# Nanobody design against an HTH hxlR-type domain-containing protein from Bacilli

Target sequence: MKELTIADTENFEIQSCRIEDGLEVLSGKWKLKILMQIFKNPTIRFSVLQKAIPGITQKMLTKNLRELEAEELIERRVYPTIPPKVEYALTEHGKELAPILDQLHYFGLKHRSYLEQKVNQKNG

Starting nanobody, numbered sequentially along the chain: QVQLVESGGGLVQAGGSLRLSCAASGSDFLIYRMGWYRQAPGKQREVVATSGLFGSTNYADSVKGRFTISRDNDKNTVDLQMNNLKPEDTADYYCRAEAYSSRSGTTAYWGQGTQVTVSS

This is the structural model for those sequences.
């Protein structure tokens, strides 16, 4: 029978729940909004993306795109036109978010309706 | 309110292919989970395939590998590509849009259906 050390216990707890790693992908003010736009427009230019997200600055958009690209969720595509066309698309890894986002979308609609129904029932 | 119009049904030989199309009009197509259902004579209506807003899909076991659902949020359409058709696939095929409402829970809107007949 092996004795568990403090390090083994901490490592076991980290390995048993990785939900925070998944949520970090969508964290911050902008990453989810950016991902949603790229899912809706599978090849989207920077300027179109910026216009689709109210309040985002060019600096904020650039930073968040670099972070998503560094996590291999999106890729930057450069087309040899004059002037060059630059677009963003989901990687195959990034596309794995689709079923997760669909479930969150459905739950969000259901939850909002549930809260509205509870307010109406209190008045009755 | 969403209105759904199916097209593409018909008579096809076993082993053949058909592509069904469902055009949606009216309000906010983007909030709906879309699907194709079918009902054979004397049987209950059953789910064939569903497609979420972000592209997740689910299929009945009986059609996996043969049918492909696709959704175009720009054109407000959902299509069902049916390959390697079998006589057992003979049915009326219905497009369905599903939304949640606090007043009525899950609300479904249905098209009028399109008939698919697969002859042996």
């Amino acid at each position: 029978m092996k004795e568990l050390t403090i390090a083994d216990t901490e490592n076991f707890e980290i390995q048993s729940c990785r939900i925070e790693d998944g949520l970090e992908v969508l964290s911050g003010k902008w990453k989810l909004k950016i991902l949603m736009q790229i899912f809706k427009n599978p090849t989207i230019r920077f300027s179109v993306l910026q216009k689709a997200i109210p309040g985002i600055t060019q600096k904020m958009l650039t930073k968040n795109l670099r972070e998503l690209e560094a996590e291999e969720l999106i890729e930057r595509r450069v087309y040899p036109t004059i002037p060059p066309k630059v677009e963003y698309a989901l990687t195959e890894h990034g596309k794995e978010l689709a079923p997760i986002l669909d479930q969150l979308h459905y739950f969000g609609l259901k939850h909002r309706s549930y809260l509205e129904q509870k307010v109406n029932q209190k008045n009755g | 309110q969403v209105q759904l119009v199916e097209s593409g049904g018909g008579l096809v030989q076993a082993g053949g292919s058909l592509r069904l199309s469902c055009a949606a009009s009216g309000s906010d197509f983007l909030i709906y989970r879309m699907g194709w259902y079918r009902q054979a004579p004397g049987k209950q209506r059953e789910v064939v395939a569903t497609s979420g807003l972000f592209g997740s899909t689910n299929y009945a076991d009986s059609v996996k590998g043969r049918f492909t659902i696709s959704r175009d949020n720009d054109k407000n359409t959902v299509d069902l590509q049916m390959n390697n058709l079998k006589p057992e696939d003979t049915a009326d095929y219905y497009c369905r849009a599903e939304a949640y409402s606090s007043r009525s829970g899950t609300t479904a809107y249905w098209g009028q259906g399109t008939q698919v007949t697969v002859s042996s």

Binding was never measured, and all structures and outcomes here are computed predictions.

Variant 1. L53G+S56G pushed predicted binding downward. In the starting CDR2, L53 lay against target H105, S56 lay against target P99, and both hydrogen-bonded to target D102. The variant could not be placed reliably. Glycine removed both side chains and probably loosened the loop. The starting design remained the parent sequence.

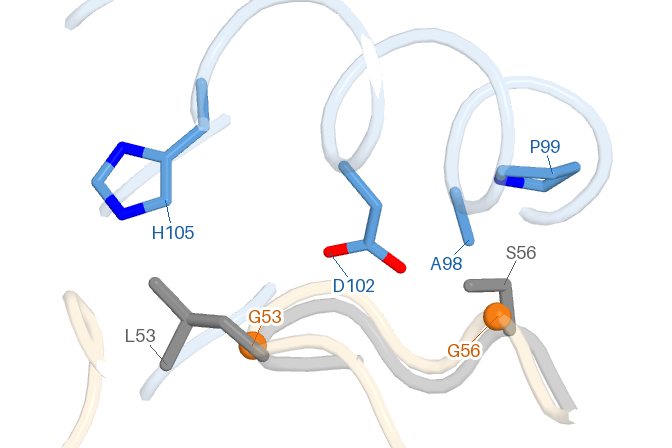
L53G+S56G near target P99, D102 and H105, with old side chains gray, new ones orange and target residues blue. Here and below, any dashes link polar atoms that lie close in one sampled model; a bond that most other predictions lack is treated as absent in the text.

Variant 2. Given R103G+T106M, predicted binding rose, and both CDR3 substitutions were carried forward. Binder R103 had made no stable contact, whereas G103 formed a backbone hydrogen bond to target E116, perhaps because glycine let the loop approach the helix. Binder S102 traded its packing on target S113 and Q117 for a hydrogen bond to E116, and binder R33 gained a backbone hydrogen bond with target Y106. Binder T106 had only grazed that tyrosine, and M106 found no consistent partner at this stage.

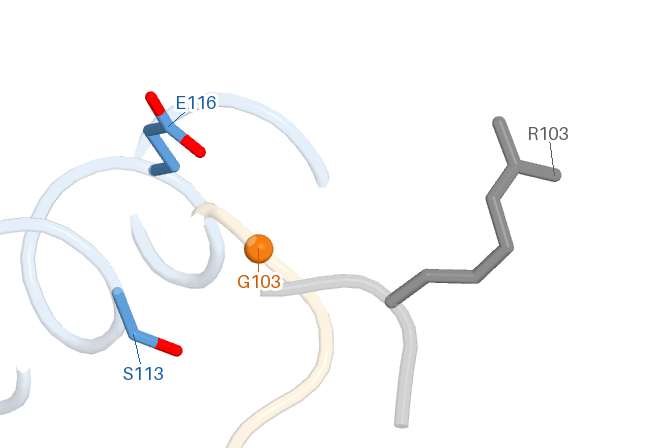
R103G near target S113 and E116, with the old binder superimposed on the new pose.

Variant 3. When R33I+L53W was applied, the modelled association strengthened, and this became the parent sequence. In CDR1, I33 gave up the arginine's contacts with target Y106, while W53 kept the leucine's contacts with target D102 and H105. The pose shifted: binder L30, I31 and Y32 reached target L109, H105 and D102, respectively, and binder Y100 left target K110. The gain may have come from this closer seating of CDR1, which could not be assigned to either substitution alone.

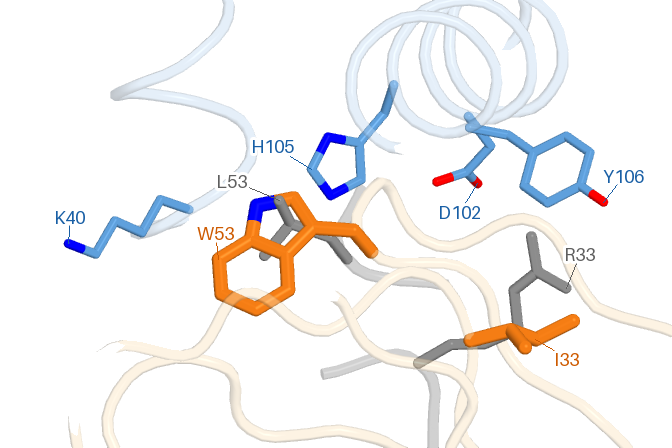
R33I+L53W with target K40, D102, H105 and Y106.

Variant 4. For Y32F+E98Y, predicted affinity was greatly diminished, and the pair was dropped. Binder Y32 had packed against target D102 and Y106 and hydrogen-bonded to target Q103, while E98 in CDR3 only brushed Y106. No dependable pose emerged. Phenylalanine lacks the hydrogen-bonding hydroxyl, and a new ring at 98 may have crowded the site.

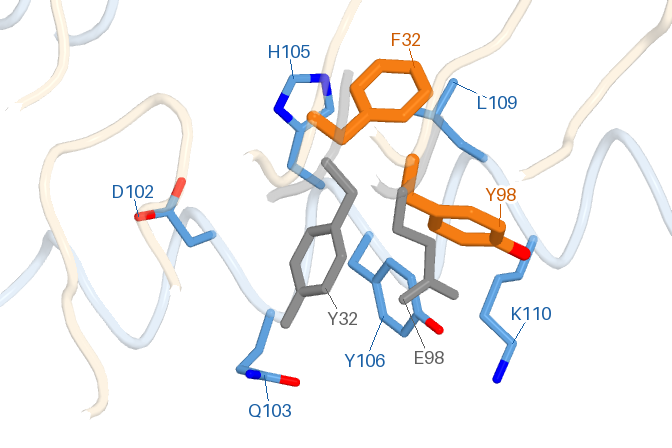
Y32F+E98Y beside target D102, Q103 and Y106.

Variant 5. G55K+Y100K lowered predicted binding and was not kept. Binder Y100 had spread across target L109, R112, S113 and E116, hydrogen-bonding to the last. K100 formed a salt bridge with E116 but otherwise packed only against S113, suggesting that a charge pair did not replace the ring's broad surface. In CDR2, K55 made only glancing contact, as the glycine had.

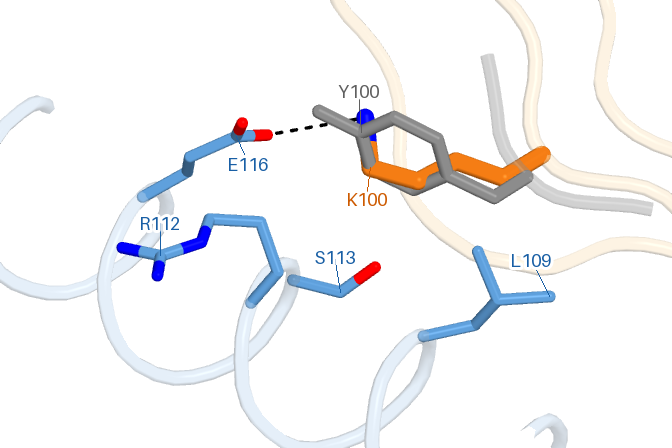
Y100K with target L109, R112, S113 and E116.

Variant 6. With W53G+F54H, predicted binding dropped sharply, and the parent sequence stood. Binder F54 had nestled among target M36, F39, A98, L101, D102 and H105, with W53 also against H105. The variant had no trustworthy pose. A smaller, more polar histidine probably suited this largely hydrophobic pocket poorly, and the neighboring tryptophan ring was lost too.

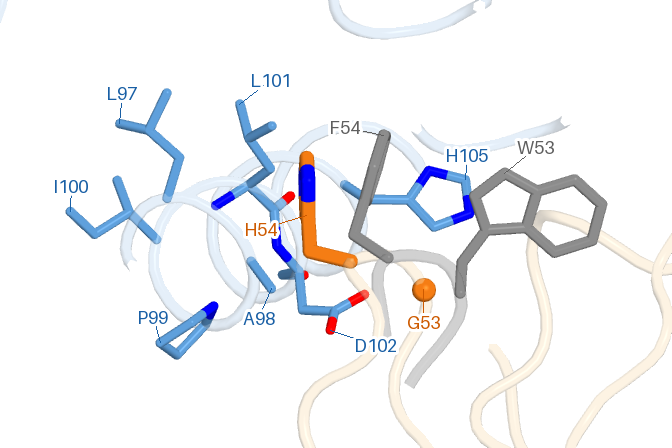
W53G+F54H superimposed on the parent's pose, near target A98, L101, D102 and H105.

Variant 7. Under Y32R+S56Y, the modelled association weakened greatly, and both were discarded. Binder Y32 had rested on target D102 and Y106, and S56 had sat against target P99 while bonding to D102 through backbone and side chain. No convincing complex formed. Tyrosine may have been too bulky for the serine's place, and arginine lacked the aromatic ring at 32.

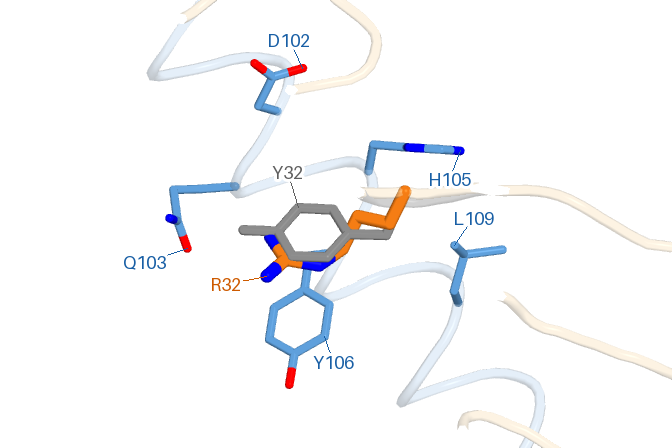
Y32R near target D102, Q103 and Y106.

Variant 8. Predicted affinity for F54Y+G55L fell far below that of the parent sequence, which was retained. The pose became uncertain, so new contacts could not be read. Tyrosine would bring a hydroxyl into the nonpolar surroundings of binder F54, including target M36, F39 and L101. Leucine may also have strained the CDR2 turn, where G55 had only skimmed the target.

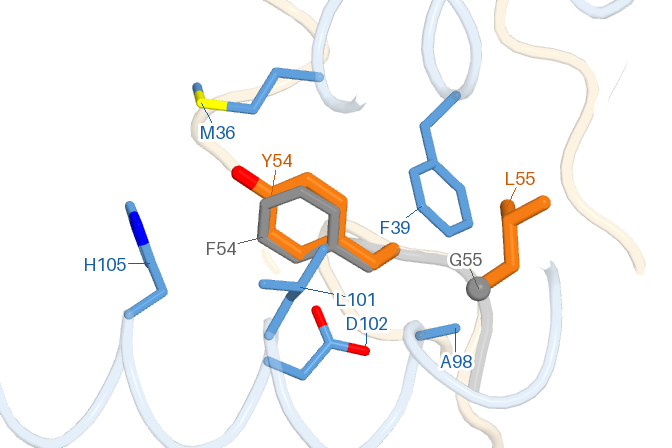
F54Y+G55L with target M36, F39, A98, L101 and D102.

Variant 9. L30R+G55P drove predicted binding far downward and was set aside. Binder L30 had made a hydrophobic contact with target L109, and the variant could not be docked with confidence. Arginine would put a positive charge near target K40 and R112, while proline may have distorted the CDR2 backbone beside target D102.

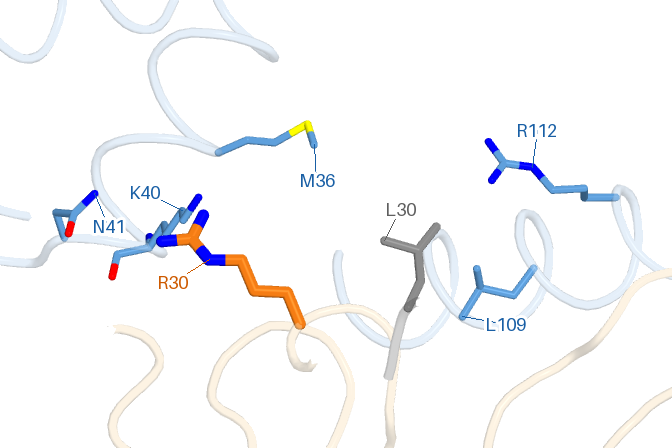
L30R superimposed on the parent's pose, near target K40, L109 and R112.

Variant 10. Given F29S+S102P, predicted binding rose, and this became the parent sequence. Binder position 29 had no stable contact before or after, and binder 102 still only grazed target E116. Elsewhere, binder Y32 moved from target D102 and Q103 toward L109, and binder I31 lost its bond to target H105. Binder W53 reached target K40, and S56 packed against D102. Proline may have stiffened CDR3, but the contacts did not clearly explain the gain.

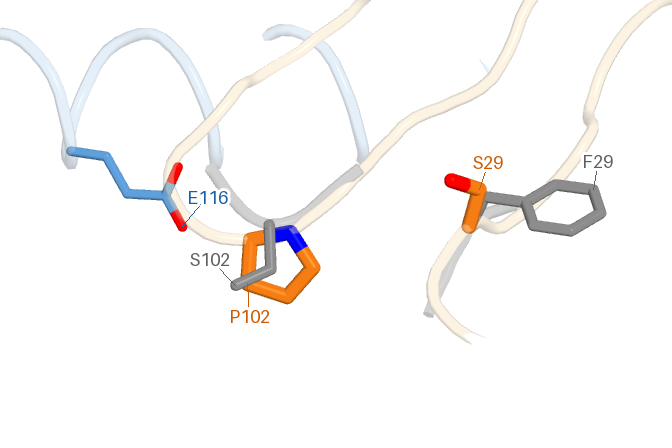
F29S+S102P, with target E116 drawn.

Variant 11. When Y32Q+Y100N was applied, the modelled association weakened severely, and the pair was dropped. Binder Q32 kept the tyrosine's packing on target Y106 and L109 and added hydrogen bonds to target H105 and the D102 backbone. Binder E98 also bonded to Y106. However, N100 only brushed target L109 and S113, losing the tyrosine's packing on R112 and bond to E116. The new polar contacts apparently did not make up for the lost rings.

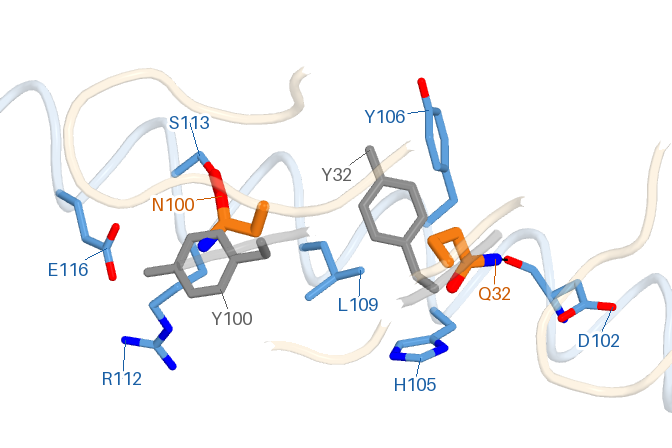
Y32Q+Y100N along target D102, H105, Y106, L109, R112 and E116.

Variant 12. For G55P+S56N, predicted affinity was much reduced, and the parent sequence stayed. No reliable pose replaced the one in which binder S56 packed against target P99 and hydrogen-bonded to D102. Proline restricts the backbone and asparagine is larger than serine, so either could have upset this close fit.

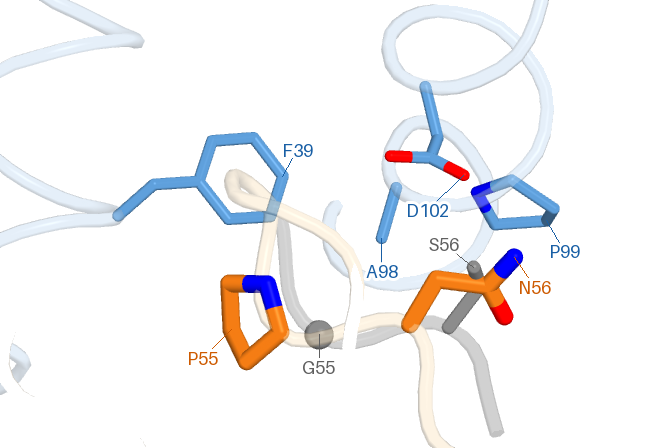
G55P+S56N near target F39, A98, P99 and D102.

Variant 13. L30V+F54P sent predicted binding steeply downward and was not carried forward. Its placement on the target was uncertain. Valine shortened the binder side chain resting on target L109. Proline at 54 was probably the more disruptive change, since it removed both the pocket-filling ring and the backbone NH available to target D102.

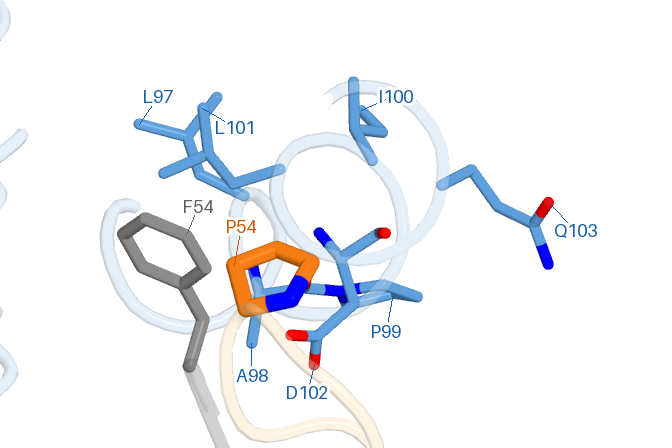
F54P superimposed on the parent's pose, near target A98, L101 and D102.

Variant 14. With S56D+Y100A, predicted binding dropped heavily, and both were discarded. Binder D56 kept the serine's packing and backbone bond, but replaced its side-chain hydrogen bond to target D102 with a close, probably repulsive, pairing of negative charges. Binder A100 retained target L109 but lost R112 and E116. Binder Y32 regained contact with D102, apparently too little to compensate.

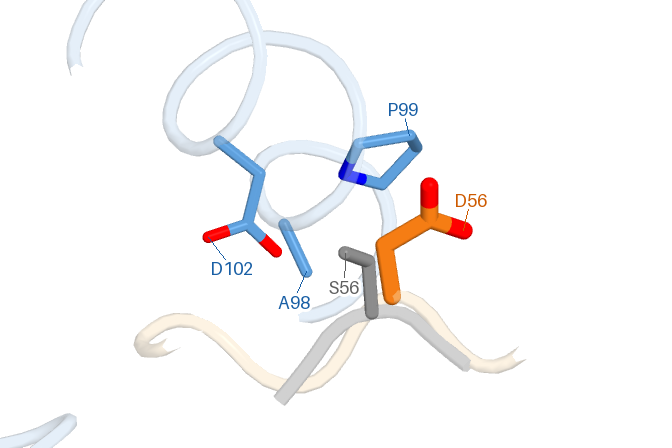
S56D beside target A98, P99 and D102.

Variant 15. Under G55F+Y100W, the modelled association weakened greatly, leaving the parent sequence in place. Binder F55, like the glycine, made only marginal contact. W100 still packed against target L109 and R112 but hydrogen-bonded to S113 instead of E116. Binder W53 exchanged target K40 for H105, while binder S56 and G103 gained contacts with target A98 and E116, respectively. These mixed changes did not readily account for so large a loss.

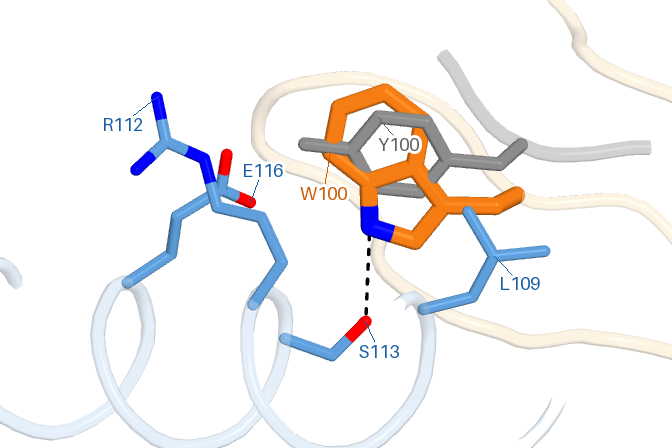
Y100W with target L109, R112, S113 and E116.

Variant 16. Predicted affinity for L30V+G55R improved, and this became the parent sequence. Binder V30 kept the leucine's contact with target L109. Whereas G55 had only skimmed target A98 and D102, R55 hydrogen-bonded to the backbone of target F39 and K40 and packed against P42. Binder S56 also gained target A98. Arginine's long reach and hydrogen-bond donors suit carbonyls at a helix end, making it the likelier contributor, although it was not tested alone.

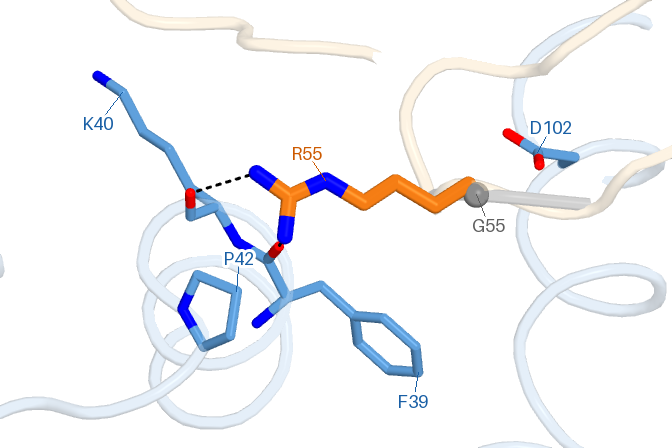
G55R with target F39, K40, P42 and D102.

Variant 17. W53F+G103R pushed predicted binding far downward and was dropped. Binder F53 kept target D102 and H105 but no longer reached M36 and K40, as the larger tryptophan had. Binder R103 lost the glycine's light contact with target E116. Binder R55 also left target P42, and framework D74 lost its salt bridge with K40, suggesting that this whole edge of the interface had loosened.

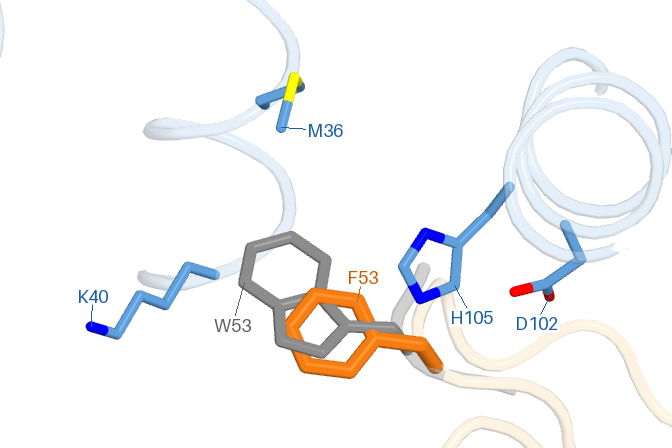
W53F near target M36, K40, D102 and H105.

Variant 18. Given R55G+S101Y, predicted binding dropped sharply, and the parent sequence was kept. Binder G55 lost the arginine's contacts with target F39, K40 and P42, while binder V30 and S56 slipped off target L109 and A98, respectively. Position 101 in CDR3 made no stable contact as serine or tyrosine. This pointed to the value of R55, though an indirect effect of Y101 could not be excluded.

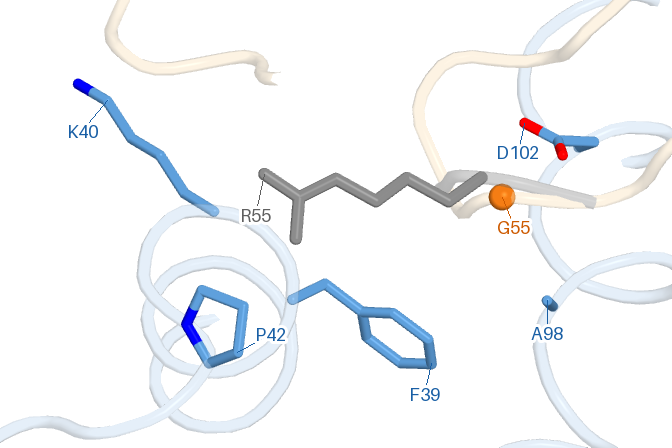
R55G with target F39, K40, P42, A98 and D102.

The best design was variant 16, which had a confidently modelled interface and far better predicted binding than the start. It carried F29S+L30V+R33I+L53W+G55R+S102P+R103G+T106M.

Final sequence: QVQLVESGGGLVQAGGSLRLSCAASGSDSVIYIMGWYRQAPGKQREVVATSGWFRSTNYADSVKGRFTISRDNDKNTVDLQMNNLKPEDTADYYCRAEAYSPGSGMTAYWGQGTQVTVSS

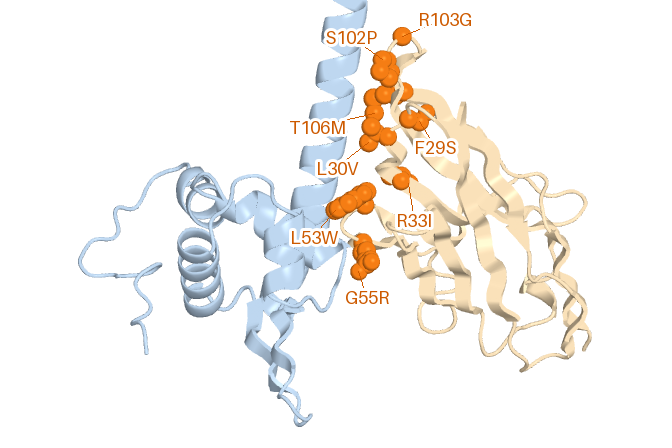
The final complex, with the target pale blue, the binder pale orange and side chains differing from the start shown as orange spheres.

The predictions favored a CDR2 anchored around target D102, which bonded to the backbones of binder 53, 54 and 56. They favored phenylalanine at 54 in the pocket formed by target M36, F39, A98 and L101, and tryptophan at 53 spanning M36, K40 and H105. Small, neutral serine suited 56, arginine at 55 reached the target backbone at F39 and K40, and framework D74 paired with K40.

Farther along the helix, the predictions favored aromatic and hydrophobic cover for target Y106 and L109, supplied by binder V30, Y32 and M106. Tyrosine at binder 100 combined packing on target L109, R112 and S113 with a hydrogen bond to E116.

Because substitutions came in pairs, individual effects remained inferences. On that basis, the predictions argued against replacing binder F54, S56, Y32 or Y100, even with similar residues, and against shrinking W53, putting proline in the CDR2 turn or placing a negative charge beside target D102.